Biochemist: The target is an EfeO-type cupredoxin-like domain-containing protein from Chromobacteriaceae.

Target sequence: MRTLLASALMVFAVSSYAADADSFTLNLTDKGFEPASLEVPAGKPFKVMVNNQTKKTAEFESKQLHKEKVVAAGKSVSVSFAALKAGTYNFVDEYNEDKAKGTIVAK

Starting nanobody sequence: EVQLVESGGGLVQPGRSLTLSCAASGFTITDYIMGWYRQAPGKQRELVAAIRGDETLYADSVKGRFTISRDNAKNSIYLQMNSLRPEDTALYYCAAQNIKTGRLYWGQGTQVTVSS

The two are predicted to dock like this:
């Protein structure tokens, strides 16, 4: 009897909603990123879903944040970020920097 | 509060069809990019279909088989899934994207399992 009650408490740790608490999206289009300025809460970890809506392979890159992820044409990737200090952080599509760039603004 | 509630998932045989529904509350779906994402075990969550106004977008793996639609009167979106394959097995999430902020809201998901 004693051991079965401890197992029921383990079910309490269902954090199924935690995956979307601090989720954001960047859509990469033929015209660049939408939005071009992504506002996130400073001091909290977050995730960005990068959706490549173009017909070309792209590379989401932020040198300031030490992030780079290749996103195949028509595919999505999730990029995880640690908590940021308040500030503005640049990102680009490394394969199309002149047209596809933007900022993450932590406030 | 933004709330998204999915329904219509289940166990189906390959080649069969399912329709997923997502009822939205706390906002008007016409003001957002609405979409369906899916996540298979051990895989990253990926965009399956999106709708903004009259424009639709589909992942290449589902083009010609899946159709996203909206019913503004019911504040709901749907995913008609035809010719289902085992590789379509996943937890399917309704999502709403605020265009200005990039904030992405998720439903709890509905399981689709395609197996014989």

Structural biologist: All the structures and binding changes we discuss are computational predictions rather than experimental observations.

Biochemist: The first trial is K100D, in the nanobody's CDR3, numbering sequentially along each chain. What happens?

Structural biologist: Predicted binding is essentially unchanged. The lysine only grazes target P35 and S37, and the aspartate makes no lasting contact. So little is at stake that reversing the charge seems to cost nothing. The starting sequence remains the template, the best design so far, on which each new mutation is made.

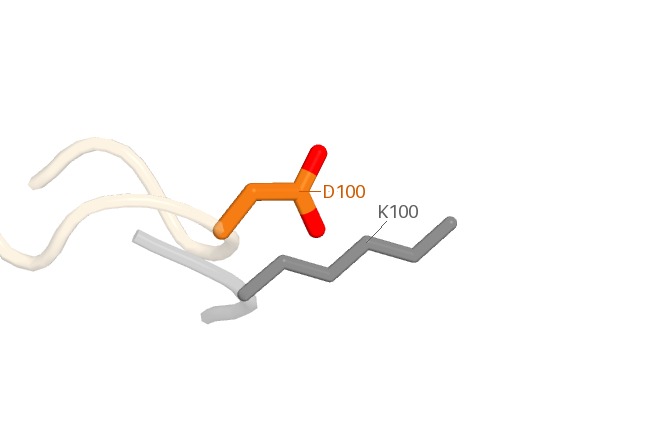
K100D, with no target residue near enough to draw; close-ups show the old side chain in gray, the new one in orange and target residues in blue. Here and below, any dashes link polar atoms that lie close in one sampled model; some don't hold up in repeat predictions, and the text doesn't count them.

Biochemist: What about its neighbour, with T101M?

Structural biologist: That is predicted to weaken binding greatly. The threonine lies lightly against target F24, P35, L38 and E39, whereas with methionine the nanobody cannot be placed reliably on the target. There are no new contacts to interpret, but a longer side chain may not fit there.

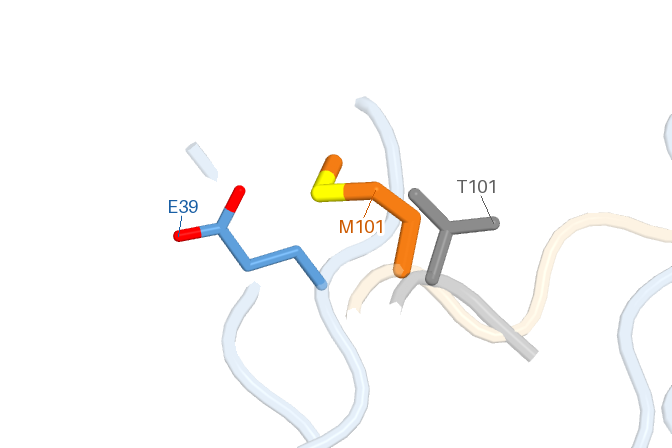
T101M beside target E39.

Biochemist: How do K100R and L104I fare together in CDR3?

Structural biologist: Predicted binding is stronger, and both enter the template. Where the lysine hardly reached the target, R100 forms a salt bridge with target E39. I104 keeps the leucine's backbone hydrogen bond with target S23 and its packing against S23 and F24, and adds packing against T25. Elsewhere, binder Q97 gains a hydrogen bond to the backbone of target T25, and binder T101 pairs its backbone with that of target E39.

Isoleucine branches close to the backbone and favors an extended chain, which may suit lying along a target strand. Neither mutation is tried alone, though, so the credit belongs to the pair.

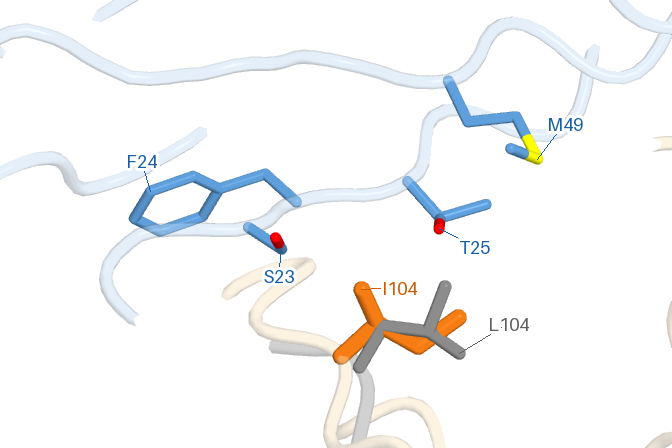
L104I with target S23, F24, T25 and M49.

Biochemist: What does I33T do in CDR1?

Structural biologist: It is predicted to weaken binding. The isoleucine just brushes target N27, and the smaller, more polar threonine has no persistent contact. Such a faint contact hardly explains the loss, although the isoleucine might also support the surrounding binder loops.

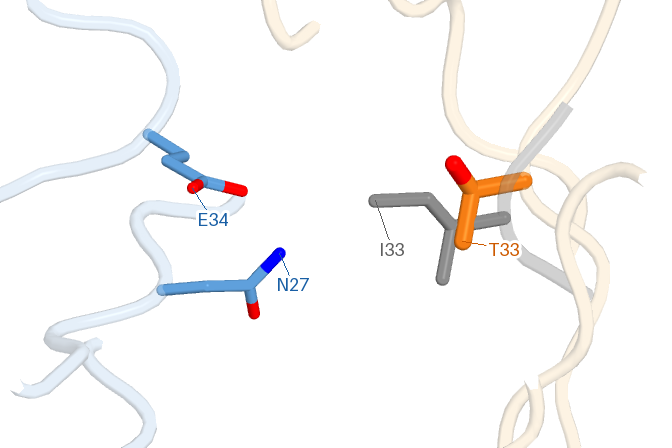
I33T with target N27 and E34.

Biochemist: And two aromatic residues in CDR3, R103W with I104F?

Structural biologist: Predicted binding is much weaker. In the template, binder R103 rests against target D22 and F24 and forms a salt bridge with D22, while binder I104 lies along target S23 to T25. The variant has no dependable binding arrangement, and this trial alone cannot say which mutation is responsible.

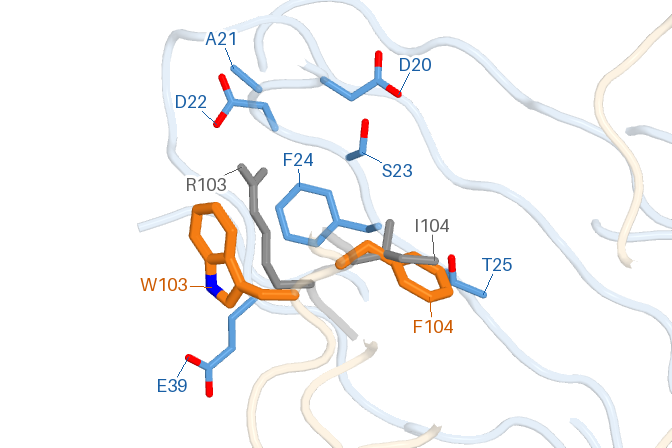
R103W and I104F, overlaid on the earlier design's pose, with target D20 through T25 and E39.

Biochemist: What comes of the conservative pair I99L and T101S, also in CDR3?

Structural biologist: Together they are predicted to weaken binding. Binder position 99 only skims target P35 with either residue. T101, however, packs against target E39 and shares a backbone hydrogen bond with it, while serine keeps just glancing contacts with that residue and others nearby. The salt bridge from binder R100 to target E39 also disappears. Threonine's methyl group may help seat this stretch of the loop, but I99L could contribute to the loss too.

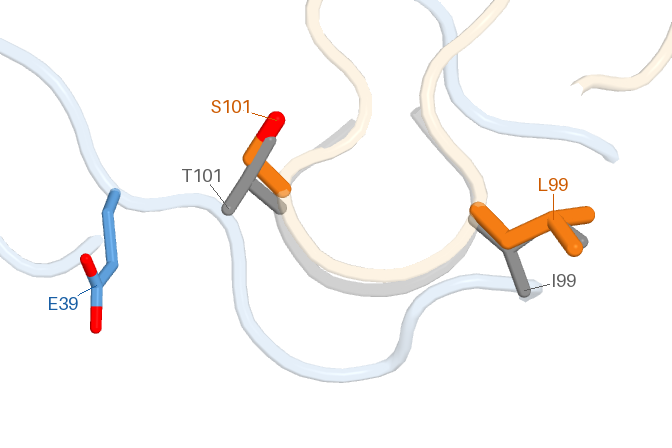
I99L and T101S with target E39.

Biochemist: Suppose R100Y is combined with T101H?

Structural biologist: Then predicted binding is far weaker. Both original residues engage target E39, and once they are replaced, no trustworthy complex emerges. Tyrosine cannot supply arginine's positive charge, and histidine is bulkier than threonine, so either or both could be at fault.

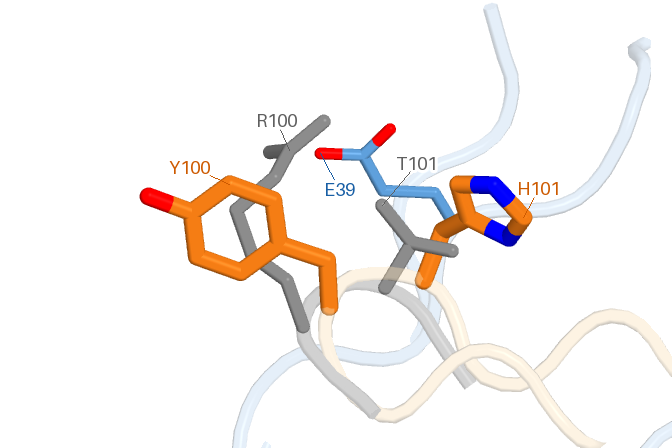
R100Y and T101H with target E39.

Biochemist: What does I104F do by itself?

Structural biologist: Even alone, it is predicted to weaken binding sharply. The isoleucine combines a backbone hydrogen bond to target S23 with packing along S23, F24 and T25. With phenylalanine, the nanobody's position becomes uncertain. My inference is that the large ring fits poorly where the two backbones must come together.

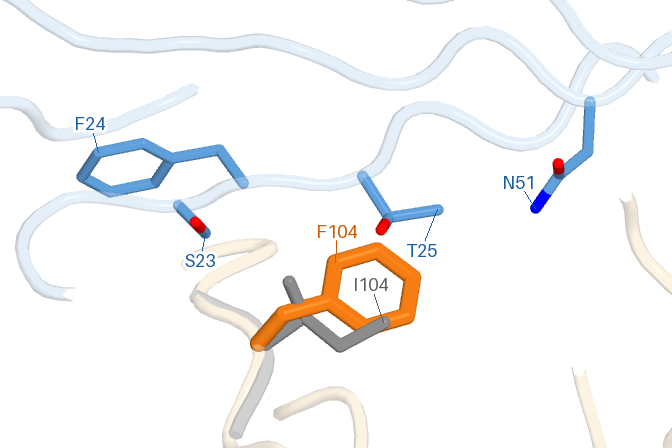
I104F, overlaid on the earlier design's pose, with target S23, F24, T25 and N51.

Biochemist: And R103W by itself?

Structural biologist: Predicted binding is again much weaker, so each half of that earlier pair is damaging alone. Arginine offers a flexible chain to lay against target F24 and a positive tip for target D22. Tryptophan is rigid and uncharged, which may be the problem, though the variant gives no reliable structure to check.

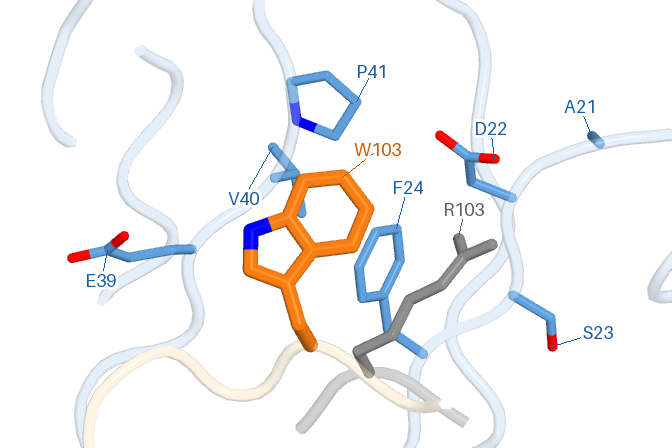
R103W with target A21 through F24 and E39 through P41.

Biochemist: Back at binder position 101, how does T101L turn out?

Structural biologist: It is predicted to weaken binding. The threonine's packing and backbone bond with target E39 give way to a complex too uncertain to read. Taken with methionine, this suggests that the site does not welcome larger hydrophobic side chains.

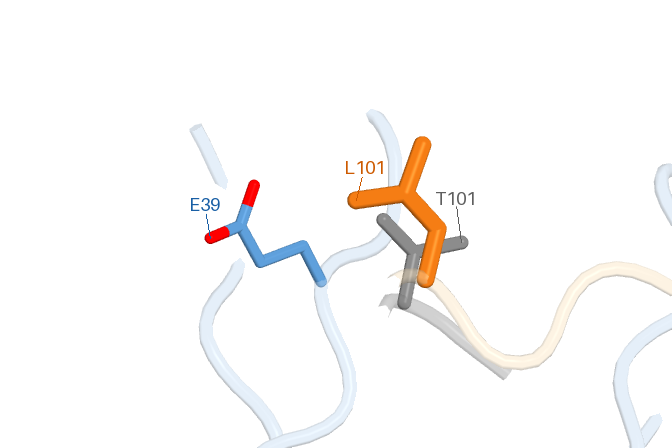
T101L beside target E39.

Biochemist: What about a smaller ring at position 103, with R103H?

Structural biologist: Predicted binding is far weaker, and the nanobody has no well-defined placement. Histidine is shorter than arginine and mostly neutral, so it probably cannot reproduce the contacts with target D22 and F24. Since both small and large rings fare badly, reach, flexibility or charge seems more relevant than bulk alone.

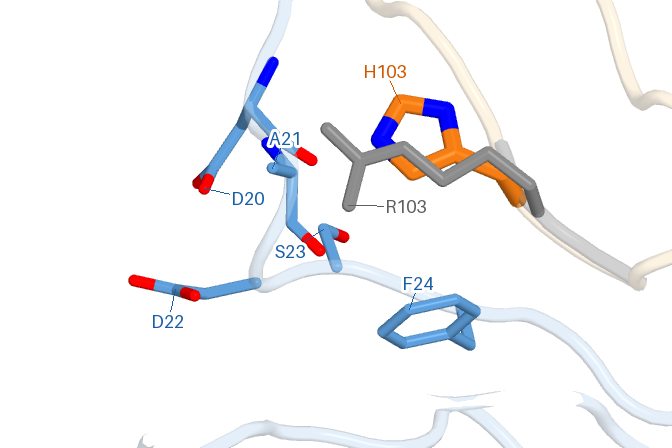
R103H with target D20 through F24.

Biochemist: What is the effect of I99P in CDR3?

Structural biologist: This mutation is predicted to strengthen binding, and it joins the template. Proline, like isoleucine, makes only marginal contact with target P35, so the contacts do not explain the gain. Proline restricts the backbone and might hold the loop nearer its bound shape, but that is conjecture.

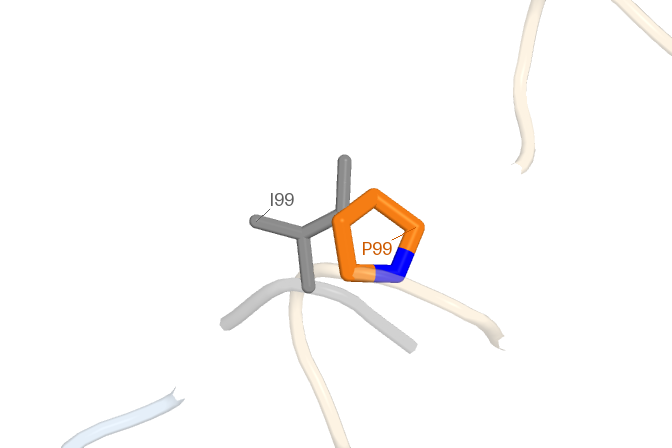
I99P, with no target residue near enough to draw.

Biochemist: How does I104H compare with that template?

Structural biologist: Its predicted binding is weaker. Histidine keeps the backbone bond with target S23 and the packing on S23, F24 and T25, and even adds a hydrogen bond to T25. But binder T101 loses its backbone bond and packing with target E39, and binder D60, in the framework, loses a salt bridge with target K55. Accommodating the ring may shift the nanobody, so that a local gain costs contacts farther away.

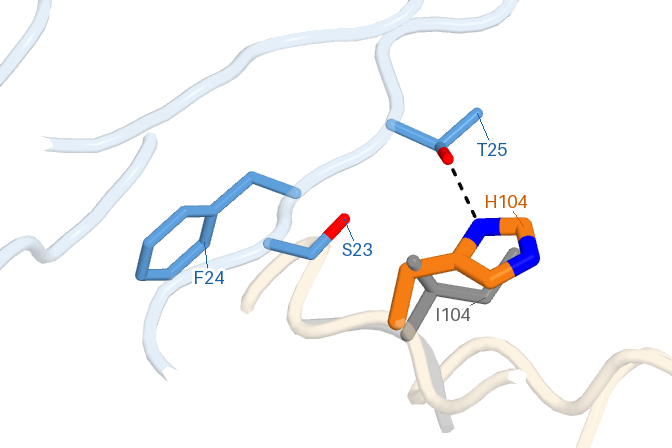
I104H with target S23, F24 and T25.

Biochemist: Over in CDR2, what does L57Y do?

Structural biologist: Predicted binding is stronger, so the tyrosine is carried forward. Both residues pack against target Q53, and with tyrosine the backbone of binder L47 regains a hydrogen bond to target S76 that the starting design had. A flat ring may give the glutamine a broader surface to lean on and help the neighbouring framework settle.

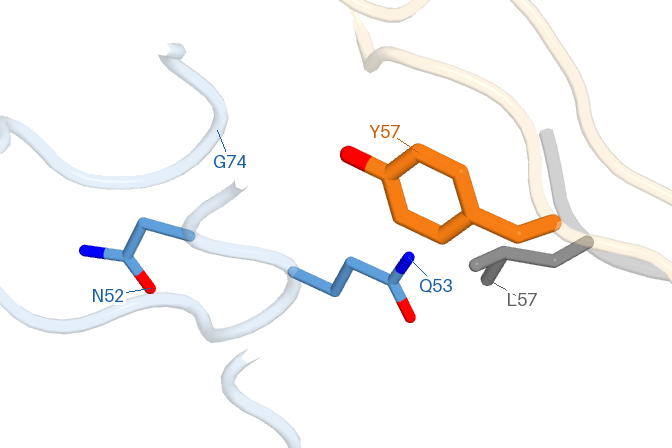
L57Y with target N52, Q53 and G74.

Biochemist: And a tyrosine in CDR3, with Q97Y?

Structural biologist: That is predicted to weaken binding severely. The glutamine packs against target T25 and hydrogen bonds to both the T25 backbone and target N27. The tyrosine variant yields no convincing complex. An amide can donate and accept hydrogen bonds within a small space, a geometry that the bulky ring probably cannot match.

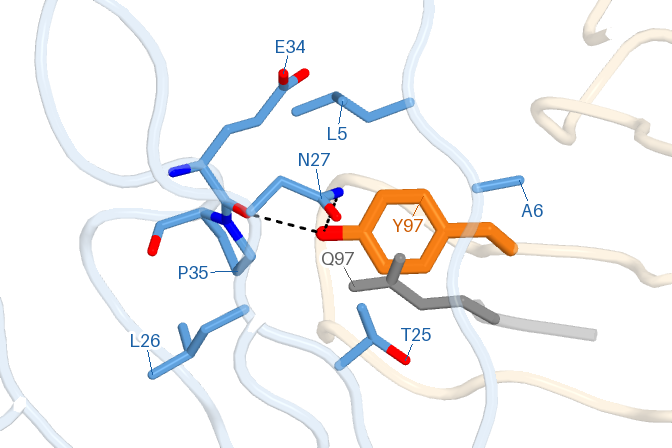
Q97Y with nearby target residues, including T25, L26, N27, E34 and P35.

Biochemist: What happens with Y57N in CDR2?

Structural biologist: Predicted binding is weaker, and the template keeps its tyrosine. Asparagine still packs against target Q53, so the contact partner alone does not account for the difference. Tyrosine outperforms both leucine and asparagine, which is consistent with a benefit from its broad aromatic face.

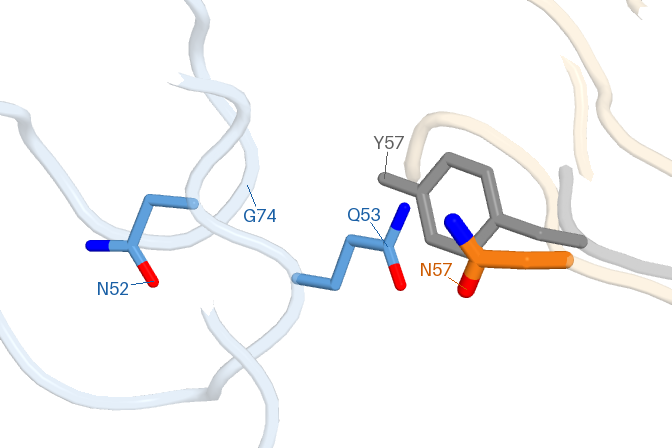
Y57N with target N52, Q53 and G74.

Biochemist: Which design is best overall?

Structural biologist: The one carrying L57Y, I99P, K100R and L104I. Its predicted binding is much stronger than that of the starting nanobody, although confidence in the modelled interface is only moderate.

Final sequence: EVQLVESGGGLVQPGRSLTLSCAASGFTITDYIMGWYRQAPGKQRELVAAIRGDETYYADSVKGRFTISRDNAKNSIYLQMNSLRPEDTALYYCAAQNPRTGRIYWGQGTQVTVSS

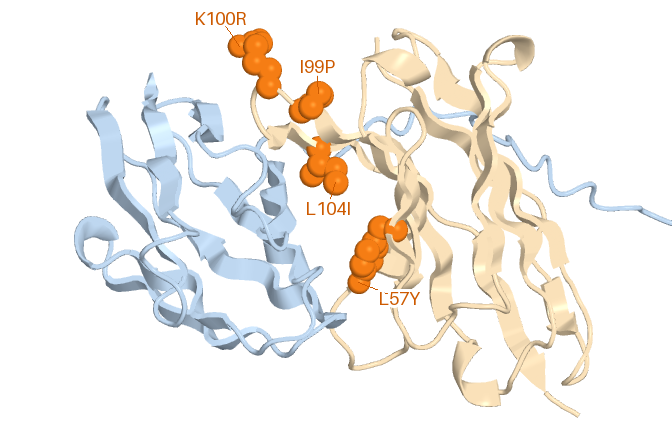
The whole final complex, with the target in pale blue, the binder in pale orange and the side chains that differ from the start as orange spheres.

Biochemist: So what does this target want from a binder?

Structural biologist: The predictions favor a CDR3 that pairs backbone to backbone with the target: binder G102 with target T25, binder I104 with target S23, and binder T101 with target E39. The preferred side chains there are a compact threonine at 101 and a branched aliphatic residue at 104, supported by glutamine at 97 for hydrogen bonding and proline at 99. Arginine is favored at 103, against target F24, and arginine at 100 is favored in combination with I104. Neither arginine's salt bridge persists in the final model, so those charge pairs are less certain.

Outside CDR3, the predictions favor tyrosine at binder position 57, against target Q53. Binder Y37, R45 and W106 gather around target M49, and binder L47 lies against target N51 and Q53. Binder E46, R52 and D60 form salt bridges with target K75, E34 and K55, respectively. Apart from 57, these positions are not varied, so their preferences remain open.

The changes to avoid in the binder are rings at 97, 103 or 104, larger side chains at 101, and small polar replacements at 33 or 57. In these predictions, an aromatic ring helps beside target Q53, but is unfavorable wherever it is tried along the target strand that CDR3 follows.